A nanobody against a DUF6916 domain from Undibacterium

The surface covered by this nanobody lay mostly on the strands of its target, a DUF6916 domain-containing protein from Undibacterium. It comprised a hydrophobic patch, a strand with backbone available for hydrogen bonding, and an adjoining loop. All structures and binding effects here were computed estimates that only experiment could confirm. Numbering runs sequentially along each chain, not by an antibody scheme.

Target: MNLSAELFQDHLQTSFFIPVQPEEKLELTLNAIQIRPEDQSPYHQFSLFFLCSDELQLQQGSYLLQHSNLPDMQLFLVPVANSGQTYTYQASFTIEKSQLG

Starting nanobody: QVQLQESGGGLVQAGGSLRLSCAASGGTDSILYMAWFRQAPGKAREFAAGIDVHLGPTDYEDSVKGRFTISRDNAKNTMYLQMNSLKPEDTAVYYCAAMLLSPGSYVDRPDDYDYWGKGTQVTVSS

Folding the sequences together gives this model.
Amino acid sequence: MNLSAELFQDHLQTSFFIPVQPEEKLELTLNAIQIRPEDQSPYHQFSLFFLCSDELQLQQGSYLLQHSNLPDMQLFLVPVANSGQTYTYQASFTIEKSQLG
Amino acid sequence: QVQLQESGGGLVQAGGSLRLSCAASGGTDSILYMAWFRQAPGKAREFAAGIDVHLGPTDYEDSVKGRFTISRDNAKNTMYLQMNSLKPEDTAVYYCAAMLLSPGSYVDRPDDYDYWGKGTQVTVSS
């Protein structure tokens, strides 16, 4: 499975889960994808934005994310916004286009 | 509602410099990416430069790389475009644009931006 922005576009508004304790998972919703310009670049670059309404705020770091239709993935999440009841986390990807084939 | 106000445009000789500013106000906490687009006479509005508001990465259209520098002052909610080594083909109306949290967004596509300024004219004489 090749990671690309298009792969995640099929899963917008779906839930991803982060195991935080043996029996607990945080639920994150994939809310947005931003795709950076690729003209003449050897890189495919994009960001995922996840929303979480849990009281627990994740620190910046690497987390295992699980999804029912995608393999488990380790993503580096940065907390970028907070509306008091909803946290927003950003994951950024830089993938050499030669690695997509 | 986000409001965007451009300033700093004007007339300059080829080889000169200008600095554009875009002040953002209103509900700015939701802005994730900001960009400058430009529209030359008779042409479509095209991406020139953009910046990820939180993480800081910048993007440039190829013809402006090395000449233009985008930056942001988070405390003032103001984005800047430093334009050096200006050429007559840089003549255009420059628009500030802001992208909020929305699905399936390409940072170089004008249709994916939620808020726009009124534009500021940049004219580069030969």

In the starting model, the binder's CDR3 ran along target residues 33 to 37, CDR1 touched target F49, and CDR2 reached target R36, V80 and Q90. Each design was made from the best so far, called the current lead.

The first design changed CDR3, with L to G at position 100 and P to E at position 103. L100 had made no lasting contact, while P103 had grazed target L12, Q13, N31 and A32. Should both mutations be made, the model predicted, recognition of the target would improve, and this became the current lead. Neither new residue held a steady contact, so the interface offered no explanation, although altered loop flexibility was a possibility.

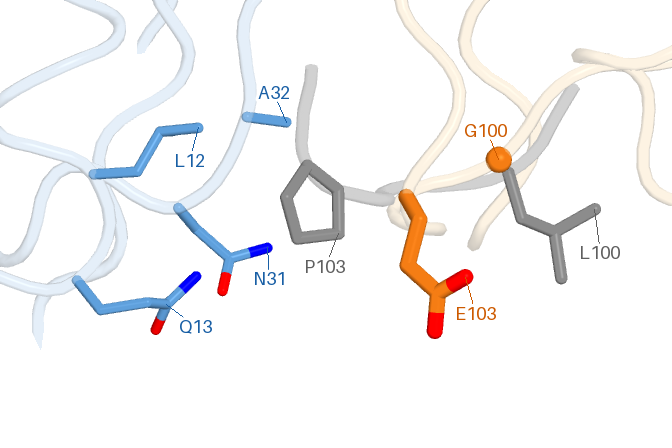
Binder P103E and L100G near target L12, Q13, N31 and A32, with old side chains gray, new ones orange and target residues blue. The close-ups each come from a single predicted structure, whose polar contacts are dashed; the discussion ignores those that don't recur across predictions.

Next came Y to L at position 33, L to V at position 55 and L to V at position 101. Y33 had brushed target Q34, L55 had rested on target V78 and Q90, and L101 had skimmed the area around target F49. The combination was a large predicted loss for binding. No reliable pose emerged. All three side chains had shrunk, perhaps leaving hydrophobic surface uncovered.

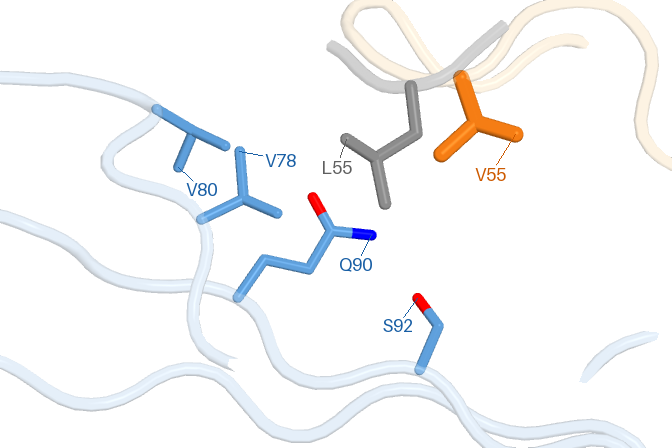
Binder L55V, overlaid on the earlier pose, with target V78, V80, Q90 and S92.

Another design combined Y to H at position 33 with S to M at position 105. Y33 had only grazed target Q34, while S105 had hydrogen-bonded to the backbone of target I33 and I35. This variant was predicted to engage the target more strongly than the current lead, and replaced it. H33 hydrogen-bonded to target Q34, and M105 lay against target Q9 and I33 while keeping the backbone bond to I35. Either the polar bond or methionine's added packing could have helped.

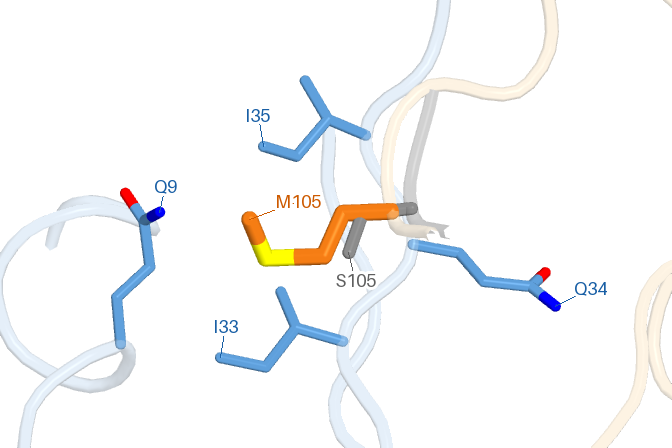
Binder S105M with target Q9, I33, Q34 and I35.

The mutations D to I at position 59 and Y to H at position 106 followed. D59 had formed a salt bridge with target R36 and touched P37, and Y106 had covered target I35. With both made, recognition was expected to deteriorate sharply. The binder could not be placed with confidence. Isoleucine cannot pair with arginine's charge, and histidine offers less hydrophobic surface than tyrosine, so either could have been responsible.

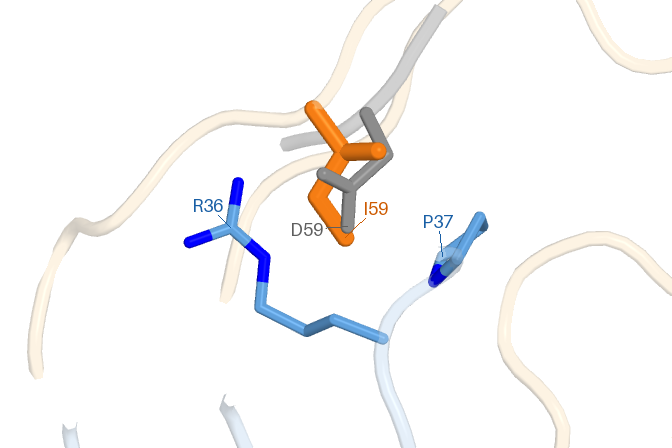
Binder D59I with target R36 and P37.

In CDR3, V to W at position 107 was paired with D to F at position 108. V107 had bonded backbone to backbone with target I35 and nestled against I35, R36 and P37, while D108 had touched target P37. The pair was a large computed loss for binding. No trustworthy pose was found, possibly because adjacent aromatic rings crowded the backbone pairing.

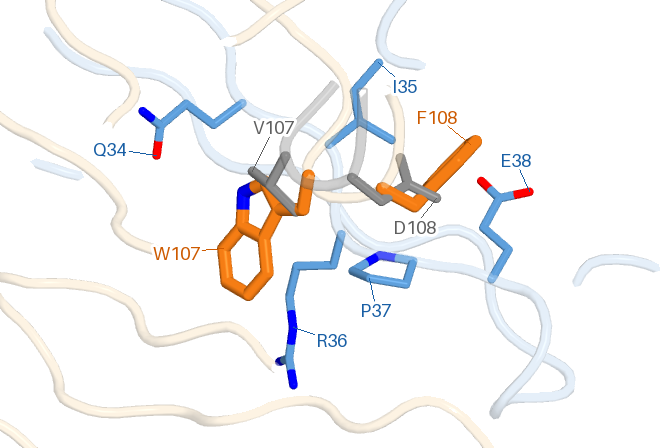
Binder V107W and D108F with target Q34, I35, R36, P37 and E38.

CDR2 then received D to Y at position 52 and H to F at position 54. D52 had hydrogen-bonded to target Q90, and H54 to the backbone of target V80. This variant engaged the target less strongly in the model than the current lead did. Y52 lay against target Q34, R36 and F49, and F54 against V80 and A81. Both original hydrogen bonds vanished, as did one from the backbone of binder T58 to target R36, suggesting that extra packing was a poor substitute.

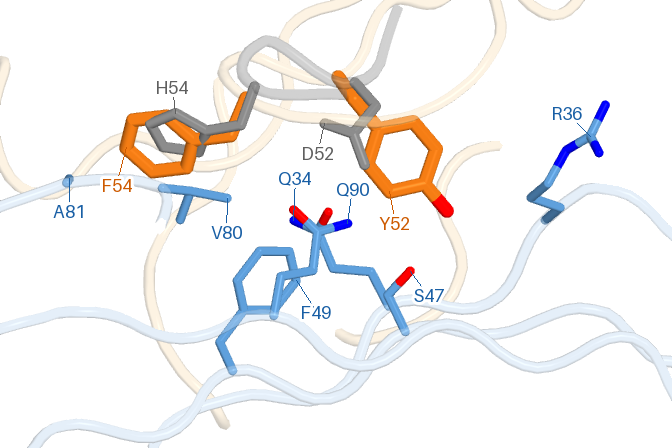
Binder D52Y and H54F with target Q34, R36, S47, F49, V80, A81 and Q90.

The next design carried D to Y at position 29 and D to F at position 108. D29 had just reached target S83, and D108 had sat against target P37. Should both be introduced, predicted recognition would fall steeply. Y29 grazed target A81 and F108 spread over target Q34, R36 and P37, but the pose shifted and binder H33 lost hold of target Q34. The added bulk may have displaced the binder.

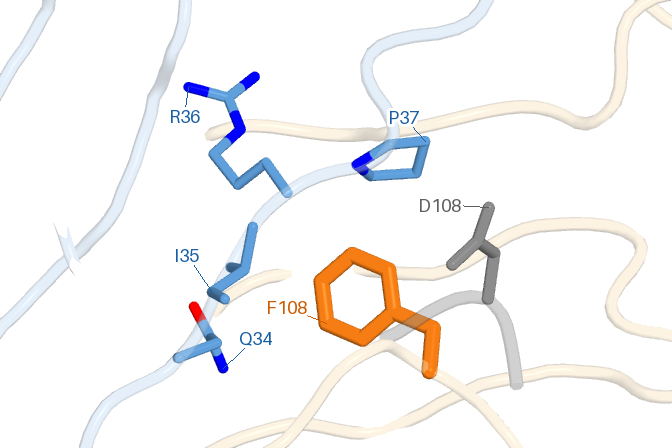
Binder D108F with target Q34, I35, R36 and P37.

D to G at position 52 was then tried with Y to N at position 106. The aspartate had bonded to target Q90, and the tyrosine had leaned on target I35. Together the mutations were a heavy predicted loss for binding. The model settled on no dependable arrangement. Glycine has no side chain to accept a hydrogen bond, and asparagine covers isoleucine poorly, so two supports were probably weakened at once.

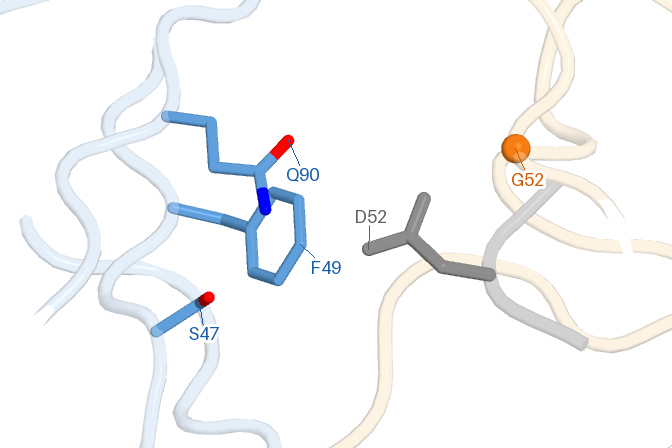
Binder D52G with target S47, F49 and Q90.

Another pair was M to Y at position 99 and V to I at position 107. M99 had touched target Q34, and V107 had lain along target I35 to P37. The variant was computed to engage the target far less strongly than the current lead. Y99 still met Q34 and I107 now reached it too, while binder H33 lost its hydrogen bond there. Crowding around that target glutamine was a plausible cause.

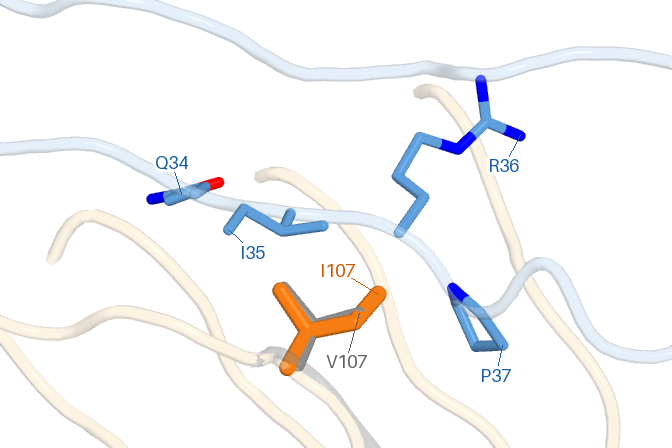
Binder V107I with target Q34, I35, R36 and P37.

A design spanning the CDRs made L to E at position 32, D to Y at position 52 and L to I at position 101. L32 had touched target F49, D52 had bonded to target Q90, and L101 had contacted target N31 and L51. With these in place, modelled recognition deteriorated greatly. E32 set a charge against target F49, Y52 again traded its hydrogen bond for packing, and I101 made no lasting contact. Binder D108 also came near the like-charged target D39. Any of these could have contributed.

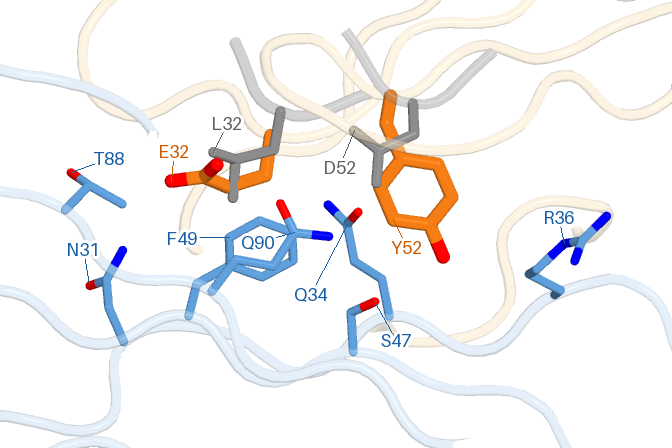
Binder D52Y and L32E with target N31, Q34, R36, S47, F49, T88 and Q90.

L to D at position 32 came next, with D to S at position 59. L32 had rested on target F49, and D59 had paired with target R36. These mutations were a large expected loss for binding. No convincing pose remained. Aspartate suits an aromatic patch poorly and serine cannot form a salt bridge, making both likely contributors.

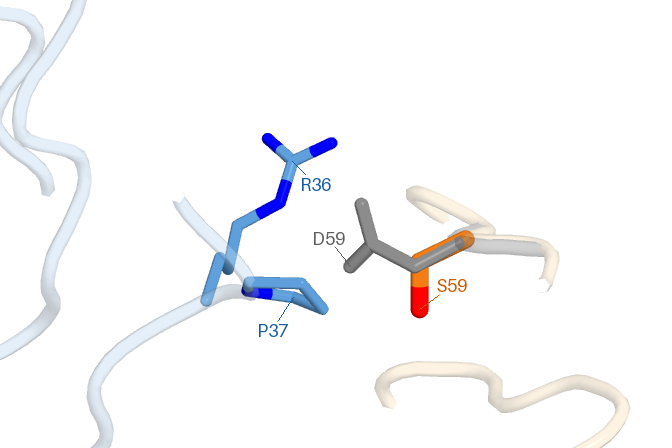
Binder D59S, overlaid on the earlier pose, with target R36 and P37.

The following design had H to F at position 33 and L to M at position 55. H33 had hydrogen-bonded to target Q34, and L55 had touched target V80 and Q90. This variant was predicted to engage the target less strongly than the current lead. F33 met target Q34 without a hydrogen bond, and M55 exchanged target V80 for V78. A polar bond had gone with no evident compensation, which may have mattered.

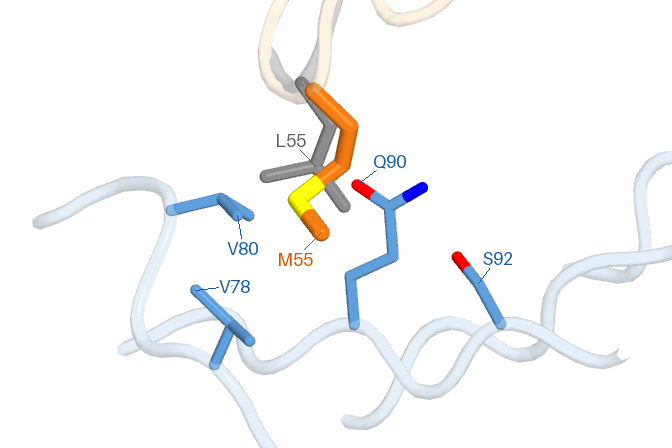
Binder L55M with target V78, V80, Q90 and S92.

Then came L to F at position 32, H to Y at position 33 and G to V at position 104. L32 had touched target F49, H33 had bonded to target Q34, and G104 had skimmed target I33. Should all three be made, recognition was expected to improve, and this design became the current lead. F32 stretched across target F49, V80, A81 and T88. Y33 kept contact with target Q34, V104 met target Q9, and binder E103 gained target L12. Broader packing probably outweighed the lost histidine bond, though no mutation was tested alone.

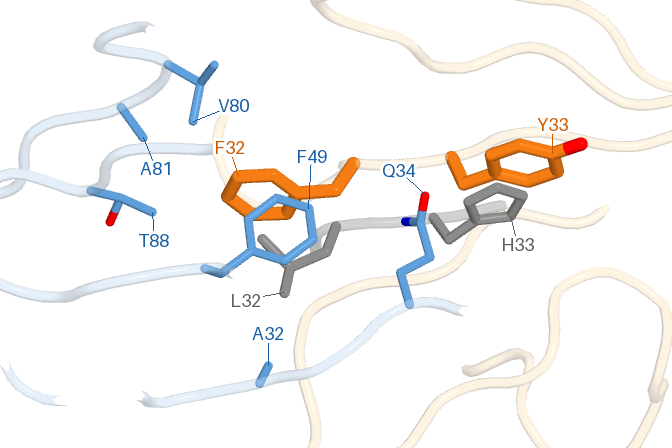
Binder L32F and H33Y with target A32, Q34, F49, V80, A81 and T88.

L to F at position 55 was next combined with V to I at position 107. L55 had lain on target V78 and Q90, and V107 against target Q34, R36 and P37. The pair was a large predicted loss for binding. F55 kept the same partners and I107 added target I35, so the contacts did not explain the result. Isoleucine here had now appeared in two much weaker predictions, hinting at limited room.

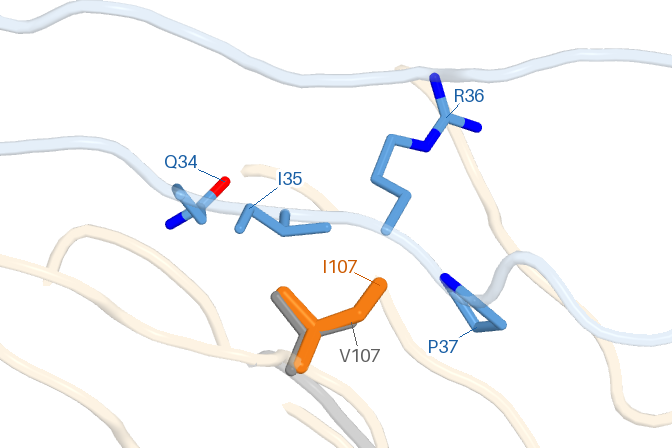
Binder V107I with target Q34, I35, R36 and P37.

Another design made F to L at position 32, Y to N at position 33 and D to W at position 108. F32 had spanned the patch around target F49, Y33 had touched target Q34, and D108 target P37. The variant engaged the target less strongly in the model than the current lead did. L32 retained only target F49, and N33 scarcely reached Q34. W108 covered target I35 to P37, but binder framework residue F47 lost P37. Reduced coverage by CDR1 was one likely cost.

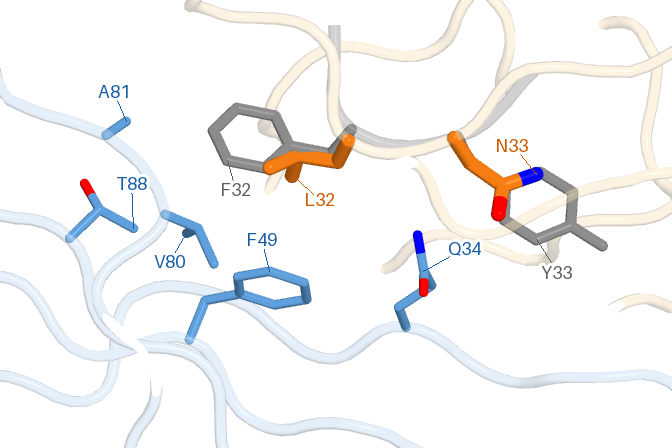
Binder F32L and Y33N with target Q34, F49, V80, A81 and T88.

H to F at position 54 was then joined by L to P at position 101 and D to S at position 112. H54 had bonded to the backbone of target V80, L101 had touched target A32 and F49, and D112 had no steady partner. With these made, computed recognition deteriorated severely. P101 and S112 held no lasting contacts. F54 gave up the hydrogen bond and lay on target F49, V80 and A81, while binder F32 lost the latter two, suggesting that the rings competed for one patch.

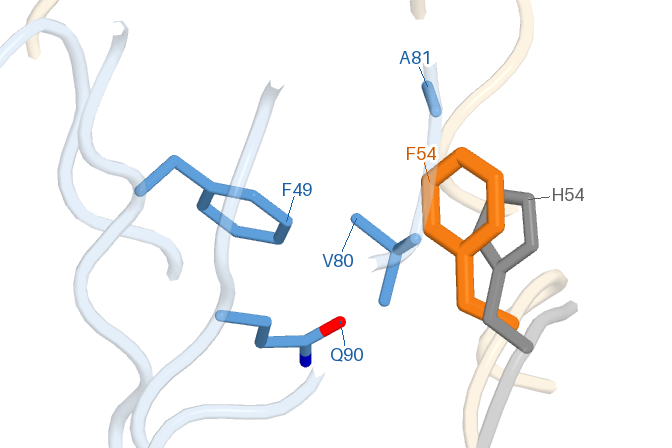
Binder H54F with target F49, V80, A81 and Q90.

E to L at position 103 was paired with V to Y at position 107. In the current lead, E103 had touched target L12 and hydrogen-bonded to Q13, while V107 had fitted against target Q34, R36 and P37. The mutations were a large modelled loss for binding. Both backbone pairings survived, but L103 lost the bond to target Q13. Y107 met target I35 to P37, and binder Y33 lost target Q34. The missing bond and added bulk were both plausible causes.

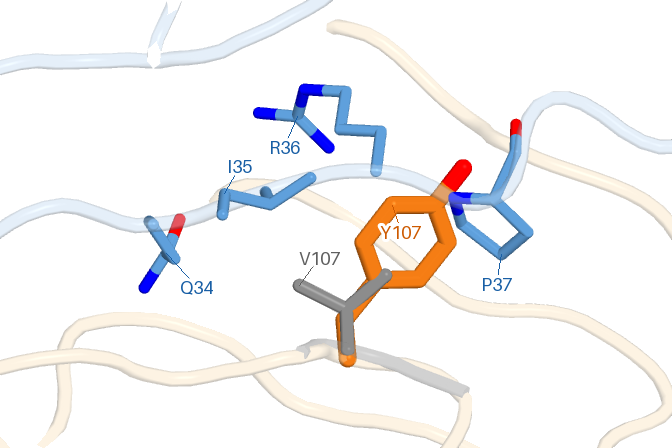
Binder V107Y with target Q34, I35, R36 and P37.

The best design overall was the one that introduced F32 and V104. It also carried G100, E103 and M105, with position 33 back at its original tyrosine. It was predicted to bind far better than the starting nanobody, with a confidently modelled interface.

Final nanobody: QVQLQESGGGLVQAGGSLRLSCAASGGTDSIFYMAWFRQAPGKAREFAAGIDVHLGPTDYEDSVKGRFTISRDNAKNTMYLQMNSLKPEDTAVYYCAAMGLSEVMYVDRPDDYDYWGKGTQVTVSS

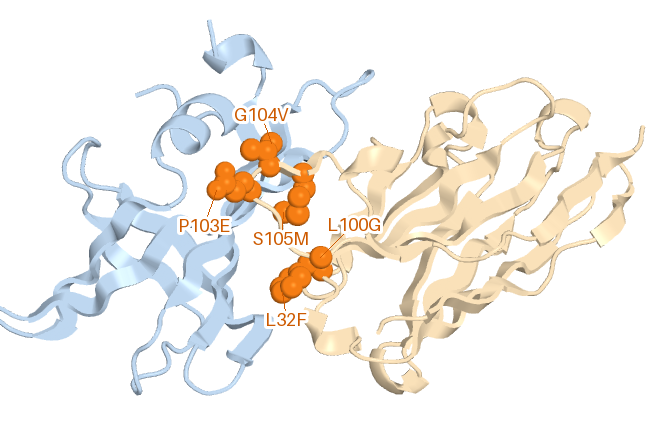
The final complex, with the target pale blue, the binder pale orange and side chains that differ from the start as orange spheres.

The predictions favored a binder that paired its CDR3 backbone with target I33 and I35 and covered the patch around target F49 and V80. Binder position 32 suited phenylalanine, supported by leucines at 55 and 101, while 33 suited tyrosine or histidine against target Q34. Along CDR3, the favored side chains were valine at 104 against target Q9, methionine at 105, tyrosine at 106 over target I35 and a compact valine at 107. The favored polar partners were binder D52 for target Q90, H54 for the backbone of target V80, D59 for target R36 and E103 for target Q13.

The predictions disfavored designs that put an acid at binder position 32, removed those polar partners, replaced L55, L101 or Y106, or enlarged 107 or 108. Because mutations always came in groups, these preferences were inferences, and a larger side chain with more contacts often accompanied weaker predicted binding.